# Mutating a nanobody against a Nitrospirota helix-turn-helix protein

The target is a helix-turn-helix domain-containing protein from Nitrospirota bacteria, and the sequence used here may be just one domain of it.

Target sequence: MSTLPLSLRQKDGVVERHQLEGNDPSDRYFSRAILVSRVAQGYLAKLTYEALAVEGQTYPTIAATVSSAVDKLRELGFRRMRTRPNFKGRRYLAEKETWIEYLDP

The binder is a nanobody (VHH) of 117 residues, starting as: QLQLVESGGGLVQAGGSMRLSCAASGSSSISIDGWHRQAPGKQRELVAAIFGGSTTYDDSVKGRFTISRDNTKNTVYLQMNSLKVEDTAVYYCARLVFERRGASLYWGQGTQVTVSS

Predicted complex (target, then binder):
Amino acid sequence: MSTLPLSLRQKDGVVERHQLEGNDPSDRYFSRAILVSRVAQGYLAKLTYEALAVEGQTYPTIAATVSSAVDKLRELGFRRMRTRPNFKGRRYLAEKETWIEYLDP
Amino acid sequence: QLQLVESGGGLVQAGGSMRLSCAASGSSSISIDGWHRQAPGKQRELVAAIFGGSTTYDDSVKGRFTISRDNTKNTVYLQMNSLKVEDTAVYYCARLVFERRGASLYWGQGTQVTVSS
């Protein structure tokens, strides 16, 4: 259908993928991808949990925009979150990157 | 099962205010409640979400829109102030319900908000 080709055409600009793990508001483990795109004024992190689409804020650094997206989930009851990059461009990083752990409130 | 019914949309002049309501029927569990909107030719986007007493907003509506919840009426509200023509869209309420088996997403049917200059 025509909608599939349109969504595929709008996937440009992603420069990194980060693994996000944590617990949802029901305390269930979850794992999701954070997609980091290059945008006009820096980088923008995006993720989806079910149909909840969350964007961070645009920042000059990838770490900052990723942290801002995680902060929004923390406001919504997600806990014990950690991230690490697992792709830079098309290169898989083979789970060797250090996790960043985010404090609960 | 869980049904969401939006109300309160319509036509309003720029600079005006409008309040949307989303009443839920059925039992409720822990949930993240939200309002999304879809303007013509654009993707549906999150406008505001609430969990317990904590809220988050899209940057374009911060300071103008307020999401709130009345647990006794099982109803979520979106107070929209200082409306702009670019706020024109179909507004959908959504509820992401967390149960033991997993999360379930429910949508309302949508209500049109039209902001005229």

The site on the target combines a helix carrying Lys72, Glu75 and Leu76, the loop just after it, and two stretches of strand and loop, around Asp24 to Arg28 and Tyr49 to Gln57. Numbering runs sequentially along each chain and follows no antibody scheme.

All structures and binding changes here are computed predictions, not measurements. Each step mutates the binder and compares the variant with the parent, the best design so far.

1. Ala103→Ser changes a CDR3 residue that grazes the target's Glu50. The variant's predicted affinity comes out behind the parent's. The model cannot place it with confidence, so no contacts explain the loss, though a hydroxyl may be unwelcome on this small nonpolar side chain.

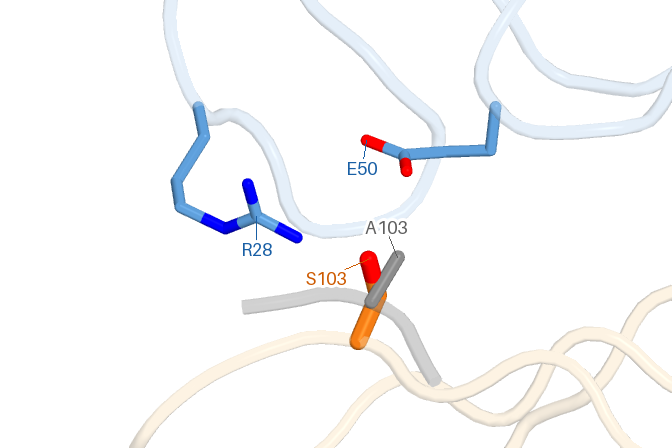
Ala103→Ser laid onto the parent's pose, with the old side chain gray, the new one orange, and target Arg28 and Glu50 blue. Throughout, dashed lines are the polar contacts of just the one model drawn; the text goes by what most predictions agree on, which may be fewer bonds.

2. Ile30→Asp replaces a CDR1 residue in light contact with the target's Pro25. The mutation weakens predicted affinity. There is no reliable structure to inspect, but a charge is plausibly a poor partner for proline's nonpolar ring.

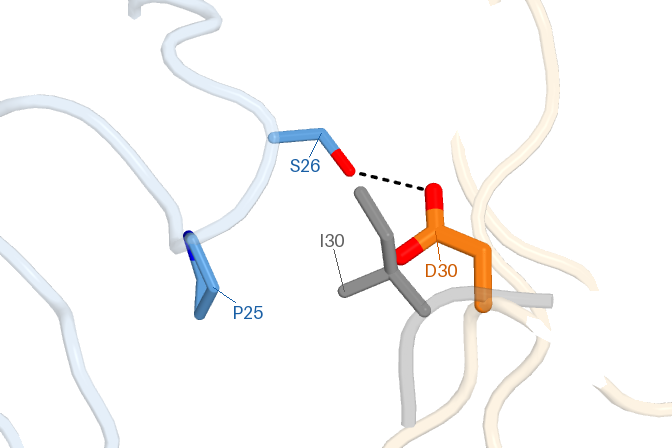
Ile30→Asp beside target Pro25 and Ser26.

3. Ile32→Tyr alters a CDR1 side chain that rests against the target's Leu76 and Phe78. By the model's reckoning, the variant is a weaker binder than the parent. Its bound position is uncertain, and tyrosine may simply be too bulky for this hydrophobic patch.

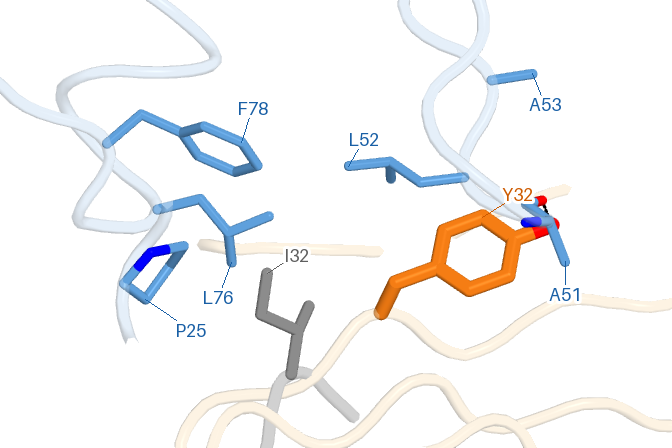
Ile32→Tyr among target residues including Leu52, Leu76 and Phe78.

4. Ala103→Asp returns to the alanine at the edge of the target's Glu50. It is predicted to reduce affinity, so the starting design remains the parent. No dependable pose emerges. Repulsion between carboxylates could contribute, but neutral serine also loses, which suggests a broader dislike of polar groups here.

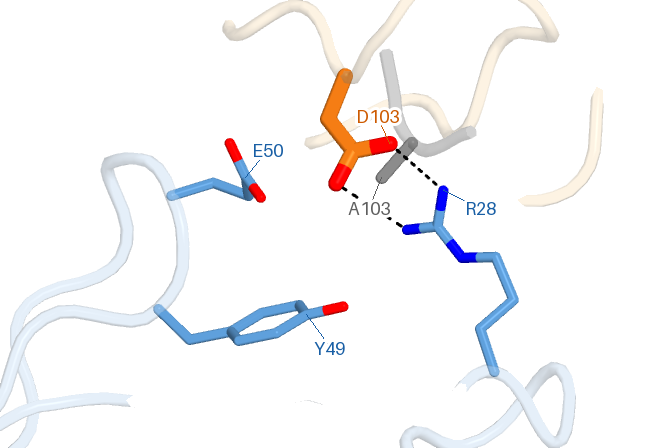
Ala103→Asp with target Arg28, Tyr49 and Glu50.

5. Ser54→Gly removes a CDR2 side chain that lies against the target's Glu75. Predicted affinity comes out far ahead, and the variant becomes the parent. Gly54 only brushes target Glu75 and Leu76, but contacts appear elsewhere: the binder's Ile32, Thr56 and Phe98 meet the target's Pro25, Lys72 and Ser26, respectively. Glycine's flexible backbone may let this particular design settle more closely onto the site.

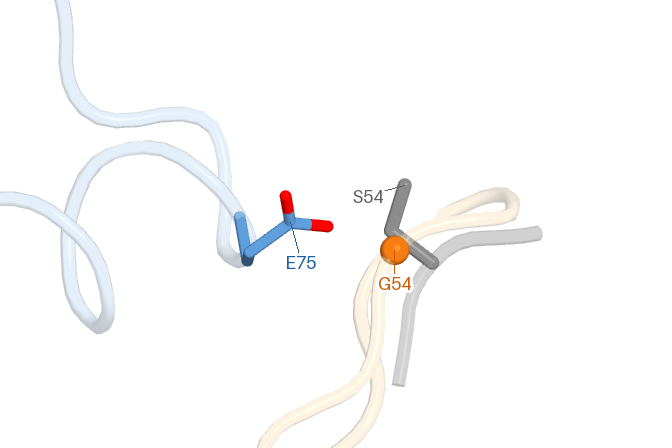
Ser54→Gly next to target Glu75.

6. Arg100→Gly strips a long CDR3 side chain from a residue that just reaches the target's Arg28. Computed affinity weakens, and arginine stays. Gly100 makes a backbone hydrogen bond to that same target residue, while the binder's Glu99 loses its own. The bond merely moves, and the looser loop may cost more to hold in place.

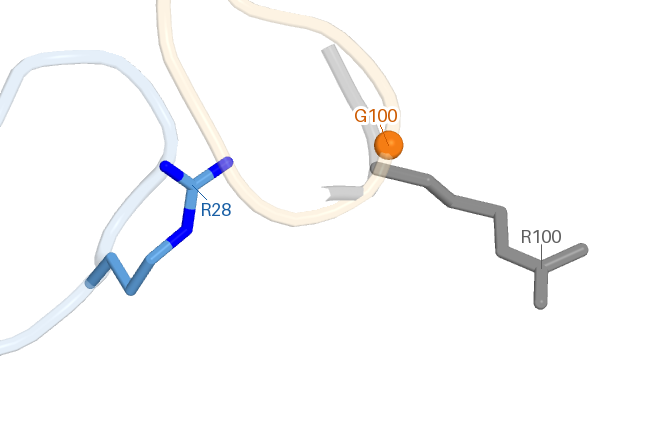
Arg100→Gly near target Arg28.

7. Glu99→Gly changes the CDR3 neighbor whose backbone hydrogen-bonds to the target's Arg28. The model rates the variant about as good a binder as the parent, which is kept. Gly99 makes the same bond, so the acidic side chain appears to add little.

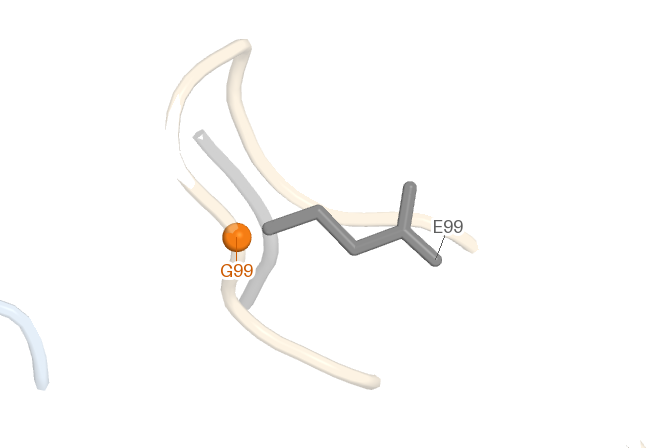
Glu99→Gly, with no target residue close enough to draw.

8. Phe98→Leu swaps out a CDR3 ring that sits against the target's Asp24, Pro25, Ser26 and Tyr49. It is predicted to reduce affinity sharply. The model finds no convincing placement for the variant. A flat aromatic face suits proline and tyrosine rings, and leucine probably cannot cover the same surface.

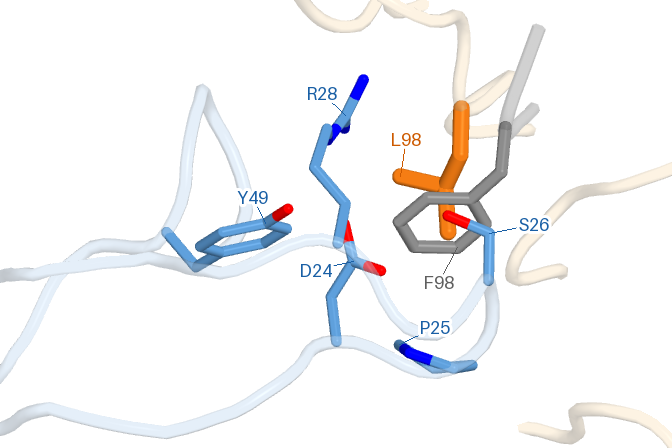
Phe98→Leu with target Asp24, Pro25, Ser26, Arg28 and Tyr49.

9. Leu105→Thr puts a smaller, more polar residue where CDR3 leans on the target's Ala51. Modelled affinity comes out far ahead of the parent's, and the mutation is carried forward. Thr105 keeps the contact, and the binder's framework residues His36 and Trp107 now reach that alanine too, although its Ile32 parts from target Pro25. The shorter side chain may give the framework room to approach.

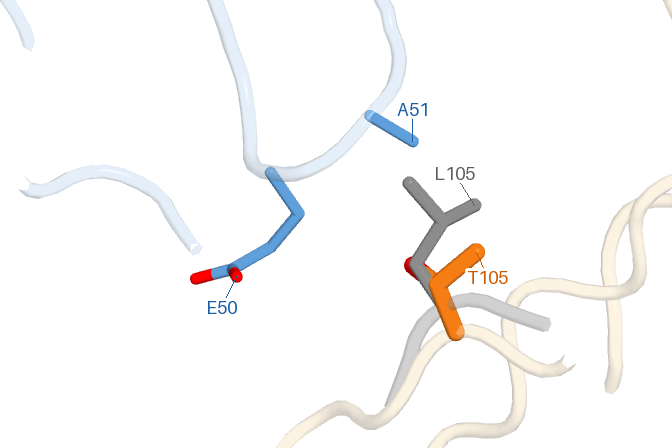
Leu105→Thr beside target Glu50 and Ala51.

10. Ala103→Pro replaces the CDR3 alanine, which in this parent sits against the target's Glu50. Predicted affinity improves, making this the new parent. Pro103 holds the same contact and adds none. Unlike serine and aspartate, proline brings no polar side-chain group, and its ring may steady the loop in its bound shape.

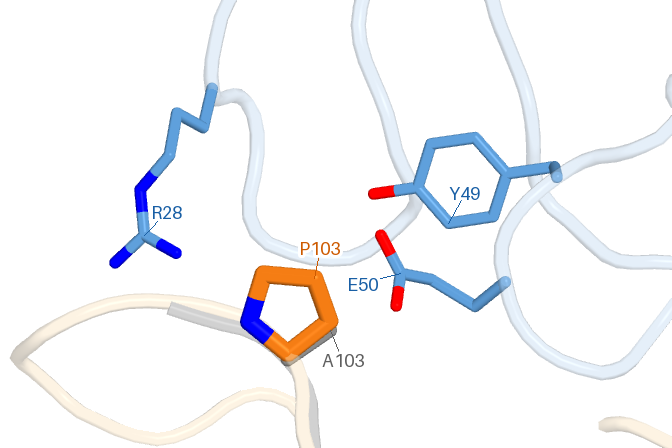
Ala103→Pro with target Arg28, Tyr49 and Glu50.

11. Phe51→Leu changes a CDR2 ring that contacts the target's Pro25, Leu76 and Gly77. By the model's reckoning, the variant binds about as well as the parent, and it is not adopted. Leu51 loses the glycine contact but keeps the other two, which seem to need only a hydrophobic partner.

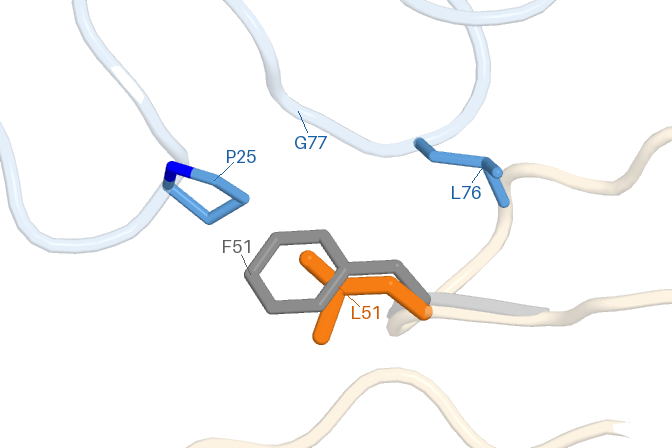
Phe51→Leu beside target Pro25, Leu76 and Gly77.

12. Phe98→Ile again replaces the ring lying on the target's Asp24, Pro25, Ser26 and Tyr49. Compared with the parent, it is predicted to reduce affinity greatly. Its pose is too uncertain to read contacts from. With both leucine and isoleucine falling far short, the ring's size and flatness probably matter more than hydrophobicity alone.

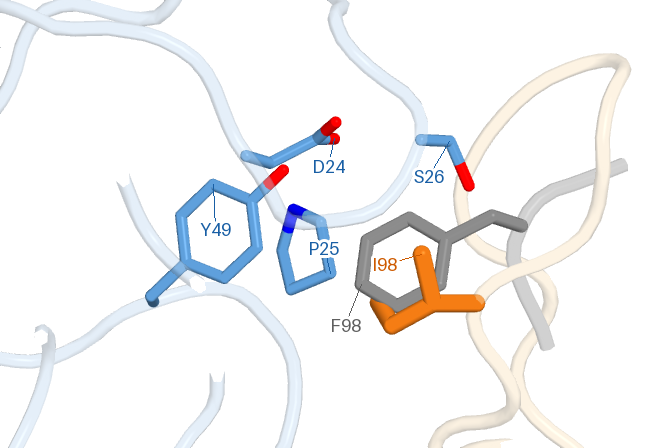
Phe98→Ile with target Asp24, Pro25, Ser26 and Tyr49.

13. Gly54→Ser restores the starting residue where glycine skims the target's Glu75 and Leu76. Predicted affinity comes out about even, and glycine stays. Ser54 rests on target Glu75 again, and the binder's Phe98 loses touch with target Ser26. The large gain in step 5 thus seems to depend on context: with Pro103 and Thr105 present, the binder may no longer need flexibility here.

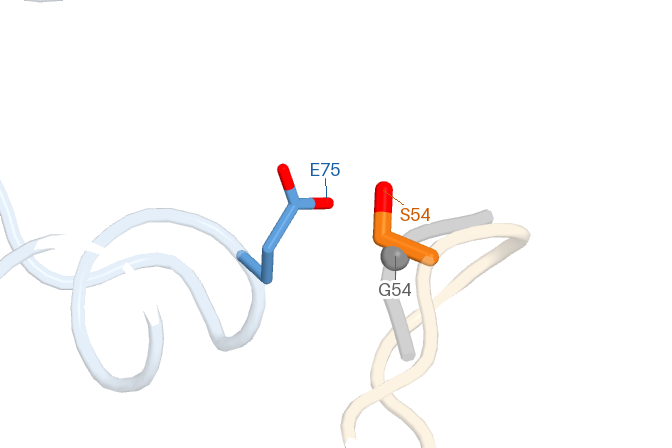
Gly54→Ser next to target Glu75.

14. Thr55→His enlarges a CDR2 residue in glancing contact with the target's Glu75 and Leu76. The mutation leaves computed affinity about as it is, and the parent stands. His55 touches the same pair just as lightly, suggesting a peripheral position with room to spare.

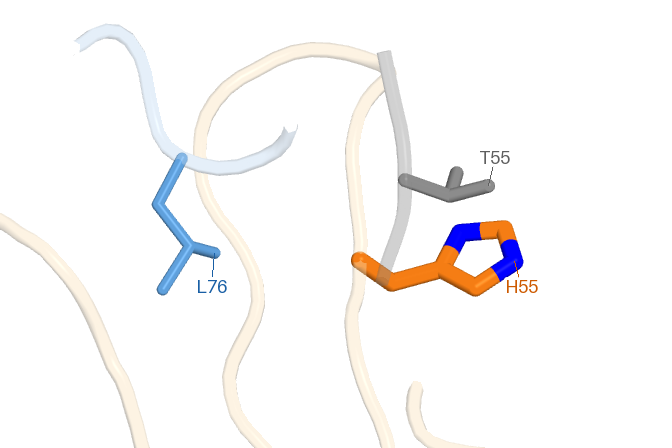
Thr55→His near target Leu76.

15. Tyr57→Gln removes the ring from a CDR2 residue whose backbone hydrogen-bonds to the target's Lys72. The model judges the variant roughly as good a binder as the parent, so tyrosine is retained. The bond survives, probably because it needs no particular side chain. A new contact between the binder's Leu46 and the target's Ala53 brings no evident benefit.

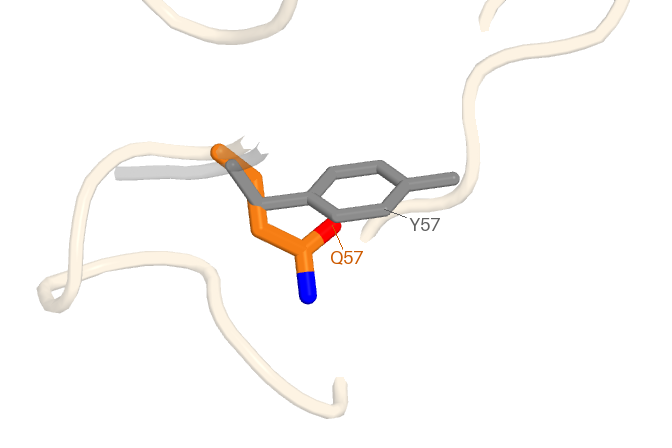
Tyr57→Gln, with no target residue near enough to show.

16. Tyr57→Asp puts a negative charge at the same position, where the main chain bonds to the target's Lys72. It is predicted to roughly preserve affinity, and the parent is unchanged. Asp57 keeps that bond without forming a salt bridge, again suggesting that the backbone does the work.

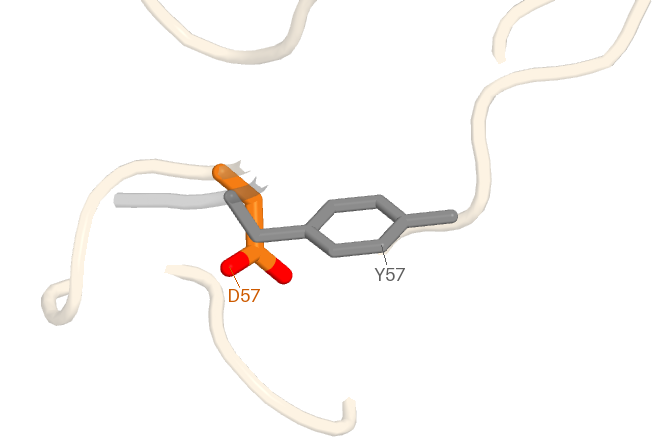
Tyr57→Asp, with no target residue within drawing range.

The best design overall is the variant from step 10, which carries Ser54→Gly/Ala103→Pro/Leu105→Thr and is predicted to bind far better than the start.

Its sequence is: QLQLVESGGGLVQAGGSMRLSCAASGSSSISIDGWHRQAPGKQRELVAAIFGGGTTYDDSVKGRFTISRDNTKNTVYLQMNSLKVEDTAVYYCARLVFERRGPSTYWGQGTQVTVSS

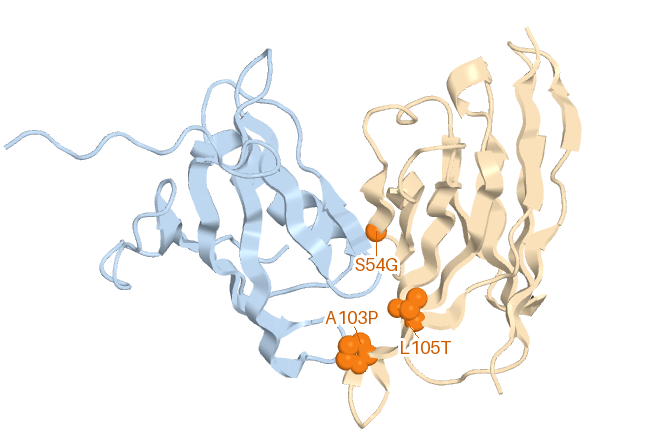
The final complex, with the target pale blue, the binder pale orange and the side chains that differ from the start as orange spheres.

In the confidently modelled final complex, nonpolar contacts carry much of the interface. The binder's Ile32, Ala49, Phe51 and Thr56 gather around target Leu76, while its Ile32, Leu46 and Leu96 meet target Leu52. The predictions favor keeping an aromatic ring at binder position 98, against target Pro25 and Tyr49, and isoleucine at positions 30 and 32. Position 51 accepts either phenylalanine or leucine.

Along the target's Glu50 and Ala51, the predictions favor compact binder residues: proline at 103 and threonine at 105, with His36 and Trp107 joining in. Glycine at 54 helps greatly in the starting design but is about level with serine once those two mutations are present.

The polar contacts come largely from the binder's backbone, with Tyr57 bonding to target Lys72, and Glu99 and Arg100 to target Arg28. The side chains tried at 57 and 99 make little difference, though arginine is preferred to glycine at 100. The binder's Asp59 also forms a salt bridge with target Lys72, and its Asp58 lies near the like-charged target Glu55, but no step tests either pairing.

For the binder, the predictions argue against aspartate at 30, tyrosine at 32, glycine at 100, serine or aspartate at 103 and, most strongly, trading the ring of Phe98 for leucine or isoleucine.